Target, an adenylate kinase family enzyme from Bacillaceae: MMASTLLLMTACENKEQADSLSLASNSKQIVFFSDEEEYEEEISYYNAIIELKKEYPEEIKNMKVLTASEVEEYYNTFRVNHCPAILVYYHNHVIVQIQGDAETRDIINPIANALSRN

Starting antibody Fv, numbered sequentially along each chain: VH: EVQLVESGGGLVKPGGSLRLSCAASGFTLDDNIMHWVRQTPEKRLEWVATILDLIGRTYFPDSVKGRFTISRDNAKNSLYLQMNSLRAEDTAVYYCARDVPPSPYSSEYGMDVWGQGTTVTVSS VL: DIVMTQTPLSLSVTPGQPASISCKSSQRLTNSHGYNLLNWYLQKPGQSPQLLIYYASNRFSGVPDRFSGSGSGTDFTLKISRVEAEDVGVYYCMQALKLPDTFGGGTKVEIK

Structure prediction before any mutation:
Amino acid sequence: MMASTLLLMTACENKEQADSLSLASNSKQIVFFSDEEEYEEEISYYNAIIELKKEYPEEIKNMKVLTASEVEEYYNTFRVNHCPAILVYYHNHVIVQIQGDAETRDIINPIANALSRN
Amino acid sequence: EVQLVESGGGLVKPGGSLRLSCAASGFTLDDNIMHWVRQTPEKRLEWVATILDLIGRTYFPDSVKGRFTISRDNAKNSLYLQMNSLRAEDTAVYYCARDVPPSPYSSEYGMDVWGQGTTVTVSS
Amino acid sequence: DIVMTQTPLSLSVTPGQPASISCKSSQRLTNSHGYNLLNWYLQKPGQSPQLLIYYASNRFSGVPDRFSGSGSGTDFTLKISRVEAEDVGVYYCMQALKLPDTFGGGTKVEIK
């Protein structure tokens, strides 16, 4: 019952949370959740962001960076419960998400595929 | 050629402030991960600061946290270390250093470019 | 903080002979992907540090193959197969697994 309650509001709650963050729904939006306590894993994500900027400069320029304290607030919208985490938001949905321990290449490839699909 | 040049070191009394500069040439600081590392008179190396500017993050050890800040000015291609409430144990040669930039062709890791250093002496 | 202990504190080496430097960490330096987050730097007299070895065993670009790194977990070694005059200086290991990044105390290598 408790888990089912959390899932019932996904589409409407996503739009409400996205509006509060001023996330665009008609263009692909990168959201990055940063936590200073995850330095080694954060370096992998930062290196991925640098590489992604080479081909997707506007998406990186418009990237939203959120804090570890904001993870709790947005759990139901983005299903992010660990930092670091990166996702792409498009048409009121999260279309790709990576969180926690990941190598730089395993971050770049899914995000780039999501950004390149039209 | 890739080069980093520090400046702004000098003699300062305990409790004073000093601002170090690091000018980059041969590459743009832009999004590069940048560090400050100091070397004490006893020749020990100590990490002092890191900046991940694209995500608005800076990192410091407890020994300097709250007293030092790191920033960059990309228009001037320069990195800065603001040091406040200086103590005798802050006496050192301060280096700025570049973290190896990411590459699809290489997994190299570490600080690949260092400046020549600038000396800070904190003494009465 | 992770403590890095280097031995010996200094070495005097006959030119052309091998040298070996030990670095031990107070905690394992292996990340979840199997990488050892241990680097080696050389500071030649009057110069700033330069990167020699990353991930415990990989030579940085331009580093001669007489330098080799080995080890895993908490025990690491830098070897110079044949010491040359240009290898004189202070060698430092550094861990980058957990903040704060920490260096060993250094090992001075001299030619006798």

All structures and binding outcomes here are predicted, not measured.

## Mutant 1: VH Asp53 and Asp99

Q: Only changes that improve binding are worth keeping. Does glycine in place of VH Asp53, with glutamine in place of VH Asp99, qualify?

A: It qualifies; predicted binding goes up. Neither aspartate has a steady contact with the target. VH Gly53 makes a backbone hydrogen bond to target Tyr46, while VH Gln99 stays unengaged. Glycine may let the loop settle closer, but neither change is tested alone. Both carry forward into the current lead.

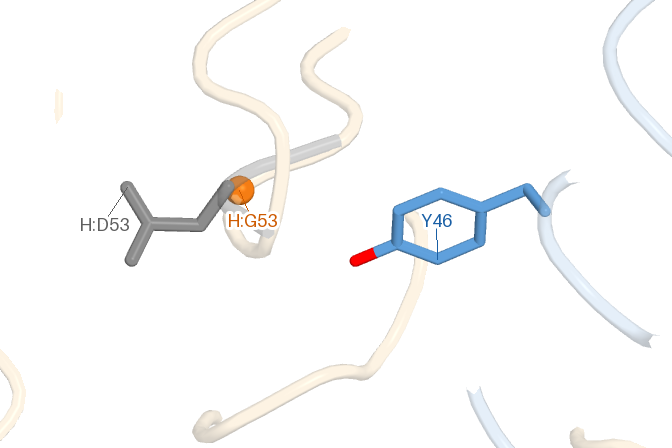
Glycine in place of VH Asp53 near target Tyr46, with the old residue gray, the new one orange and the target blue. The close-ups each come from a single predicted structure, whose polar contacts are dashed; only those that persist from model to model count as bonds in the text.

## Mutant 2: VH Leu52

Q: Suppose glycine goes in place of VH Leu52. Is that an upgrade?

A: No, a large predicted downgrade. The leucine rests against target Tyr46, and without it the antibody cannot be placed reliably. Removing the side chain probably takes away hydrophobic support for that ring.

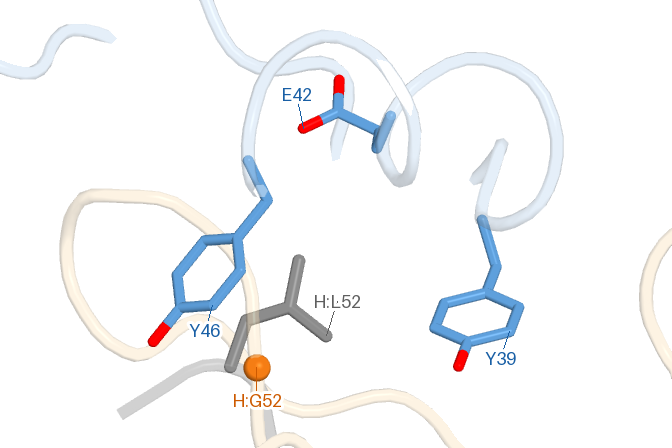
Glycine in place of VH Leu52, overlaid on the earlier pose beside target Tyr39, Glu42 and Tyr46.

## Mutant 3: VH Ile55

Q: Does tyrosine in place of VH Ile55 push affinity up or down?

A: Up, by prediction. The isoleucine sits against target Phe32, Tyr46 and Val65. Tyrosine keeps those contacts and hydrogen-bonds to target Glu42, which loses its bond to VH Tyr59. A ring tipped with a hydroxyl seems to suit this hydrophobic patch with an acidic edge. Elsewhere, VL Asn31 gains a hydrogen bond to target Glu40. This mutant becomes the current lead.

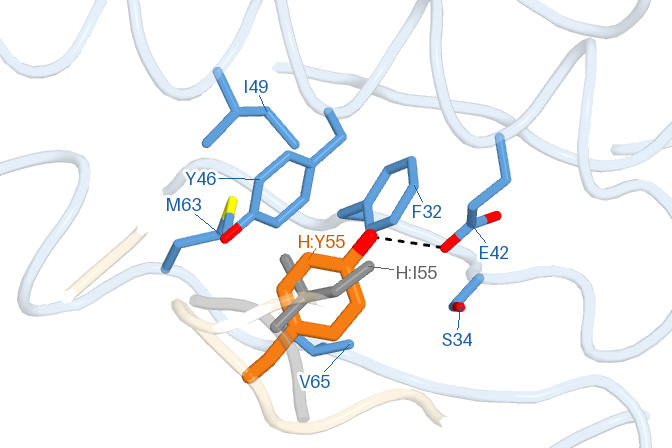
Tyrosine in place of VH Ile55 among target Phe32, Glu42, Tyr46 and Val65.

## Mutant 4: VH Leu52 and Pro102

Q: With arginine in place of VH Leu52 and leucine in place of VH Pro102, does the antibody bind more tightly than the current lead?

A: No, it is predicted to bind far less tightly. In the lead, VH Leu52 touches target Glu42 and Tyr46, and VH Pro102 touches target Asn47 and Ile50. The mutant yields no dependable structure to compare. A long, charged arginine may fit the leucine's site poorly, though either change could be responsible.

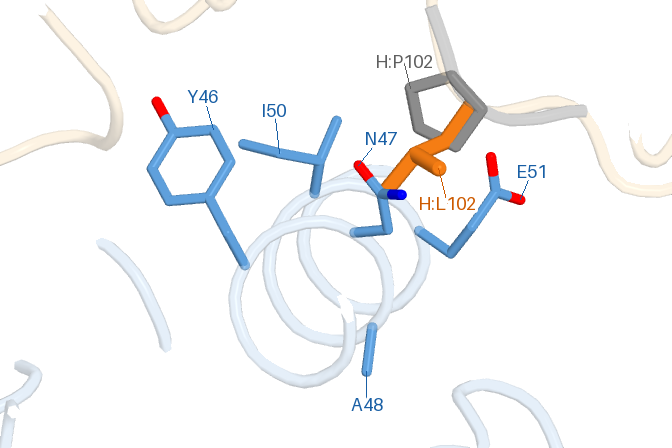
Leucine in place of VH Pro102, overlaid on the earlier pose beside target Asn47, Ile50 and Glu51.

## Mutant 5: VH Ile33 and Arg57

Q: Does valine in place of VH Ile33, with tyrosine in place of VH Arg57, strengthen, weaken or preserve binding?

A: It weakens binding greatly, by this estimate. VH Ile33 lies against target Ile43 and Tyr46, while VH Arg57 hydrogen-bonds to target Ser34 and forms a salt bridge with target Glu36. The mutant's placement is uncertain. Valine's shorter reach and tyrosine's lack of charge are both plausible causes.

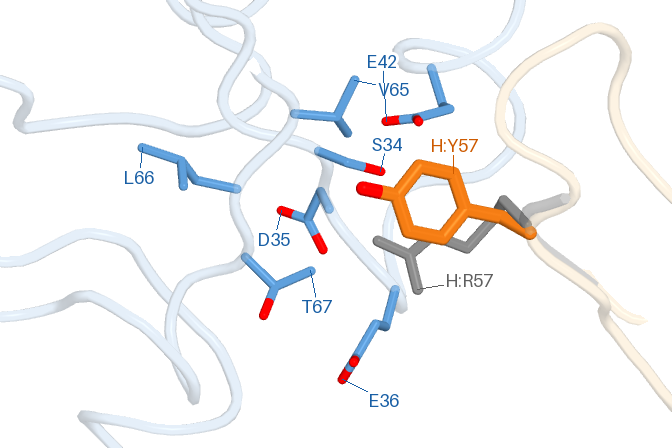
Tyrosine in place of VH Arg57, overlaid on the earlier pose beside target Ser34 and Glu36.

## Mutant 6: VH Asp31

Q: With tryptophan in place of VH Asp31, does the antibody retain less affinity than the current lead?

A: Yes, it is expected to retain less. Tryptophan keeps the backbone hydrogen bond to target Tyr46 and the contact with target Ile50, but gives up the salt bridge to target Lys53. Extra bulk apparently does not make up for the lost charge pair.

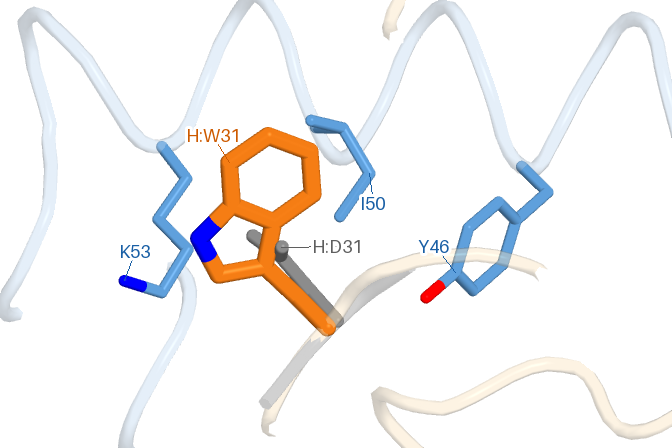
Tryptophan in place of VH Asp31 beside target Tyr46, Ile50 and Lys53.

## Mutant 7: VH Thr50 and VL His33

Q: Does valine in place of VH Thr50, with tryptophan in place of VL His33, qualify as an improvement?

A: It doesn't; computed binding drops sharply. In the lead, the threonine touches target Tyr39, and the histidine hydrogen-bonds to target Asp101 while lying along target Ala102 and Glu103. No trustworthy binding arrangement emerges for the mutant. Tryptophan may crowd that loop, but its effect cannot be separated from the valine's.

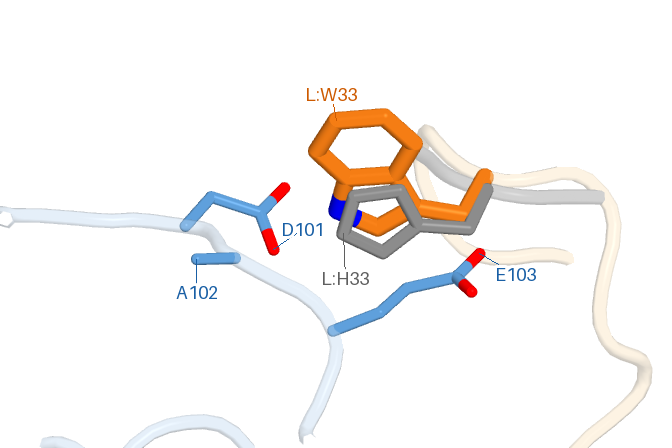
Tryptophan in place of VL His33, overlaid on the earlier pose beside target Asp101, Ala102 and Glu103.

## Mutant 8: VH Pro102

Q: Suppose glutamine goes in place of VH Pro102. Is that an upgrade?

A: No, the prediction is more of a wash. Proline touches target Asn47 and Ile50, whereas glutamine leaves the isoleucine and adds a hydrogen bond to the asparagine. The polar gain may offset the nonpolar loss. The current lead keeps proline.

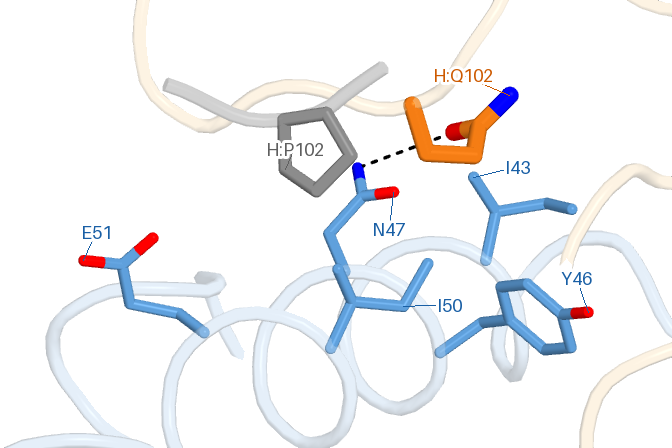
Glutamine in place of VH Pro102 beside target Asn47 and Ile50.

## Mutant 9: VH Leu52

Q: Does histidine in place of VH Leu52 push affinity up or down?

A: Far down, as modelled. The leucine nestles against target Glu42 and Tyr46, while the histidine mutant has no well-defined position on the target. Since both glycine and this polar ring fare badly, the site seems to need leucine's shape and nonpolar surface.

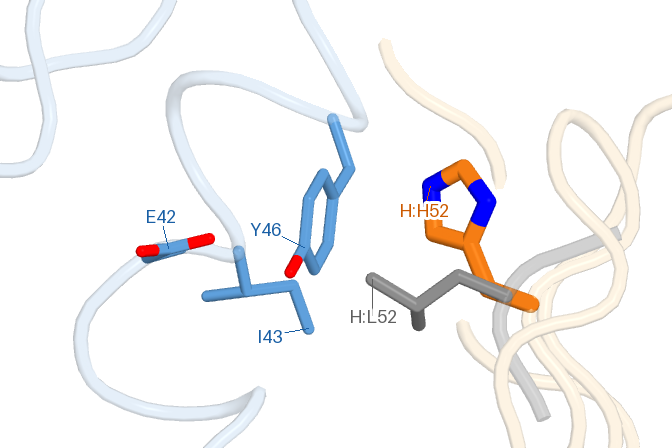
Histidine in place of VH Leu52 beside target Glu42, Ile43 and Tyr46.

## Mutant 10: VH Leu52 and Tyr55

Q: With asparagine in place of VH Leu52 and tryptophan in place of VH Tyr55, is binding tighter than in the current lead?

A: No, predicted binding is far weaker. Both original residues engage target Glu42 and Tyr46, and the mutant complex is too uncertain to read. Tryptophan lacks the hydroxyl that suits the glutamate. However, other replacements of VH Leu52 are damaging alone, so this says little about tryptophan itself.

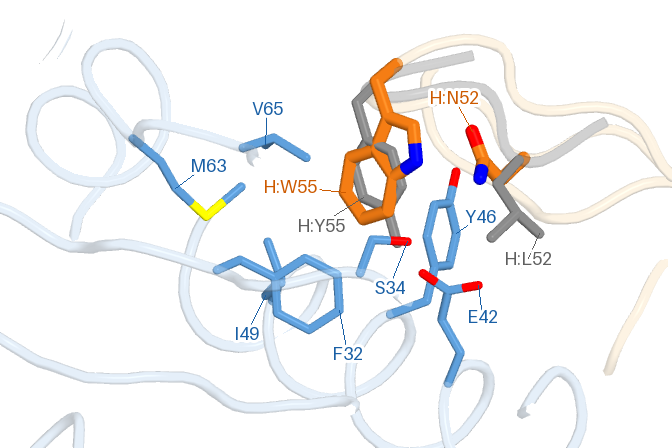
Asparagine in place of VH Leu52 and tryptophan in place of VH Tyr55 among target Phe32, Glu42, Tyr46 and Val65.

## Mutant 11: VL Asp101

Q: Does leucine in place of VL Asp101 strengthen, weaken or preserve binding?

A: It strengthens binding greatly, by this estimate. The aspartate, in CDR-L3, only grazes target Tyr39, whereas leucine settles against it. A nonpolar side chain probably suits the ring better than a charge that is costly to bury. VH Leu54 also gains contacts with target Ile49 and Ile60. This mutant becomes the current lead.

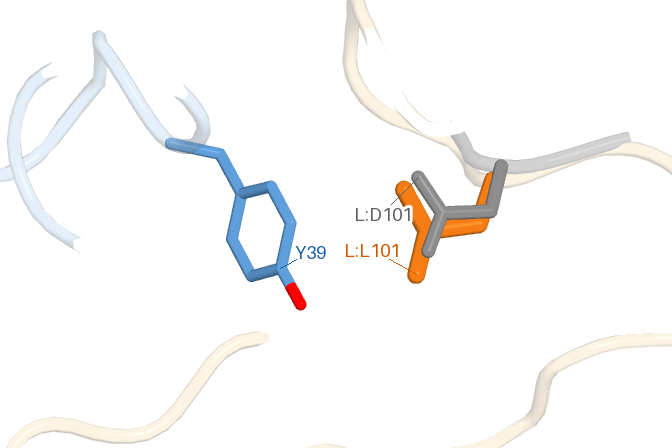
Leucine in place of VL Asp101 beside target Tyr39.

## Mutant 12: VH Ile33

Q: With proline in place of VH Ile33, does the antibody retain less affinity than the current lead?

A: Yes, it is predicted to retain less. Both residues touch target Ile43 and Tyr46, so the local contacts do not explain the drop. VH Leu54 loses its contact with target Ile50, perhaps because proline's constrained backbone shifts the neighboring loops.

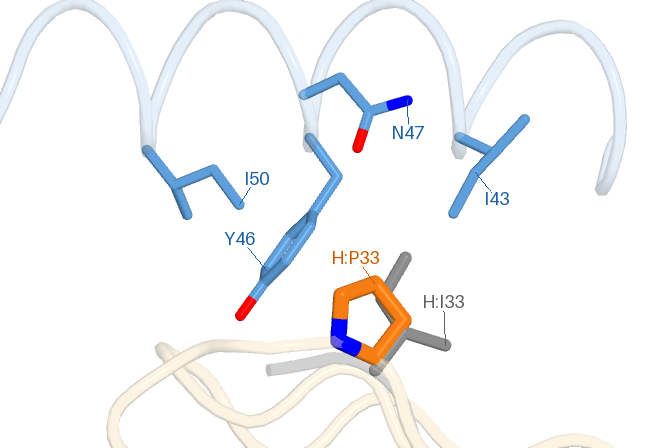
Proline in place of VH Ile33 beside target Ile43, Tyr46 and Ile50.

## Mutant 13: VH Pro104

Q: Does histidine in place of VH Pro104 qualify as an improvement?

A: It doesn't; computed binding is about flat. The proline only brushes target Glu51 and Lys54, and histidine just skims the glutamate. This CDR-H3 position seems too peripheral to matter much, and proline stays.

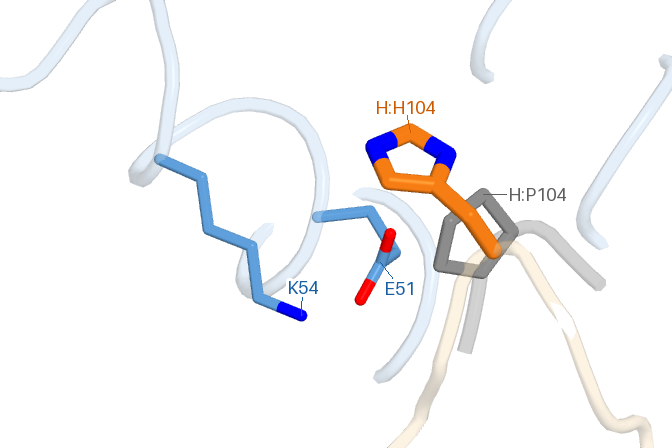
Histidine in place of VH Pro104 near target Glu51 and Lys54.

## Mutant 14: VL Tyr35 and Leu101

Q: Suppose arginine goes in place of VL Tyr35, and aspartate in place of VL Leu101. Is that an upgrade?

A: No, a predicted downgrade. Arginine trades the tyrosine's hydrogen bond and packing with target Glu103 for a salt bridge. Aspartate hydrogen-bonds to target Tyr39 but loses the leucine's nonpolar contact there. Given mutant 11, losing leucine is the likelier cause, although arginine is not tested alone.

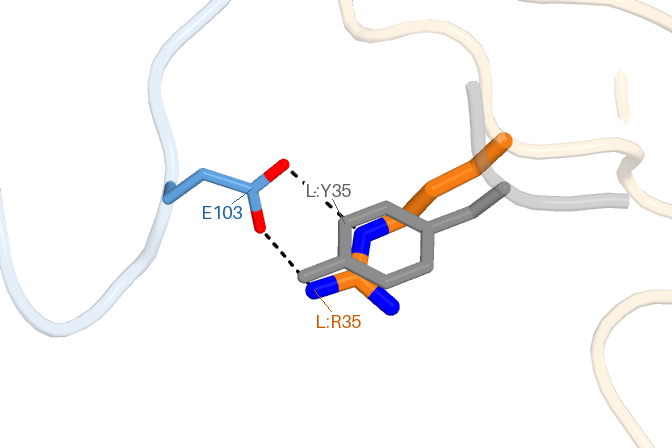
Arginine in place of VL Tyr35 beside target Glu103.

## Mutant 15: VL Tyr35

Q: Does valine in place of VL Tyr35 push affinity up or down?

A: Neither direction, the prediction suggests. The tyrosine leans on target Glu103 and hydrogen-bonds to it, while valine makes no lasting contact. That interaction therefore seems dispensable. The current lead keeps tyrosine.

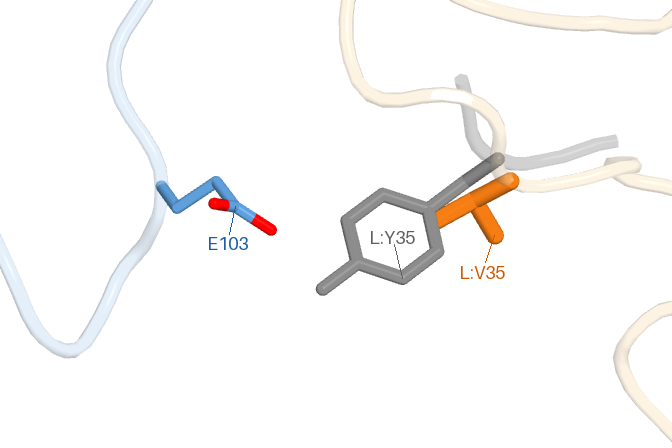
Valine in place of VL Tyr35 near target Glu103.

## What this target wants

The best design overall is mutant 11, which carries VH Gly53, VH Tyr55, VH Gln99 and VL Leu101 and is predicted to bind far better than the start.

Its sequence: VH: EVQLVESGGGLVKPGGSLRLSCAASGFTLDDNIMHWVRQTPEKRLEWVATILGLYGRTYFPDSVKGRFTISRDNAKNSLYLQMNSLRAEDTAVYYCARQVPPSPYSSEYGMDVWGQGTTVTVSS VL: DIVMTQTPLSLSVTPGQPASISCKSSQRLTNSHGYNLLNWYLQKPGQSPQLLIYYASNRFSGVPDRFSGSGSGTDFTLKISRVEAEDVGVYYCMQALKLPLTFGGGTKVEIK

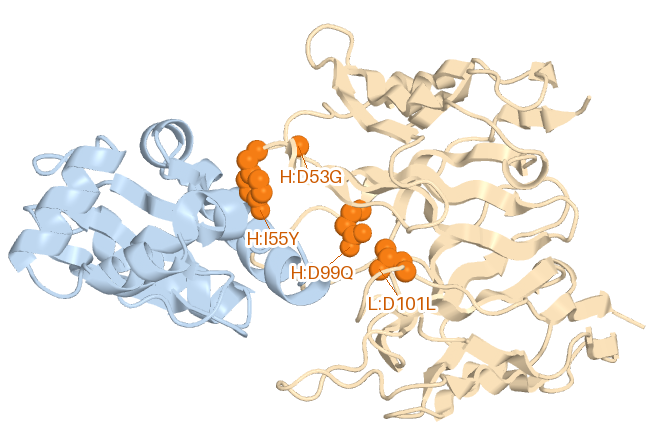
The whole final complex, with the target pale blue, the antibody pale orange and side chains that differ from the start as orange spheres.

The predictions favor nonpolar contact around two tyrosines on the target's helical surface. Target Tyr39 is better served by leucine than aspartate at VL 101. Target Tyr46 is flanked by VH Ile33, Leu52 and Tyr55, the last also offering a hydroxyl to target Glu42. The predictions also favor an acidic VH 31 opposite target Lys53, and VH Gly53 and Gln99 as a pair. VH 102, VH 104 and VL 35 each tolerate the single change tried there.

Above all, the predictions argue against replacing VH Leu52, and also against proline at VH 33 or tryptophan at VH 31. VH Thr50, VH Arg57 and VL His33 are safest left alone, though that evidence comes only from paired changes.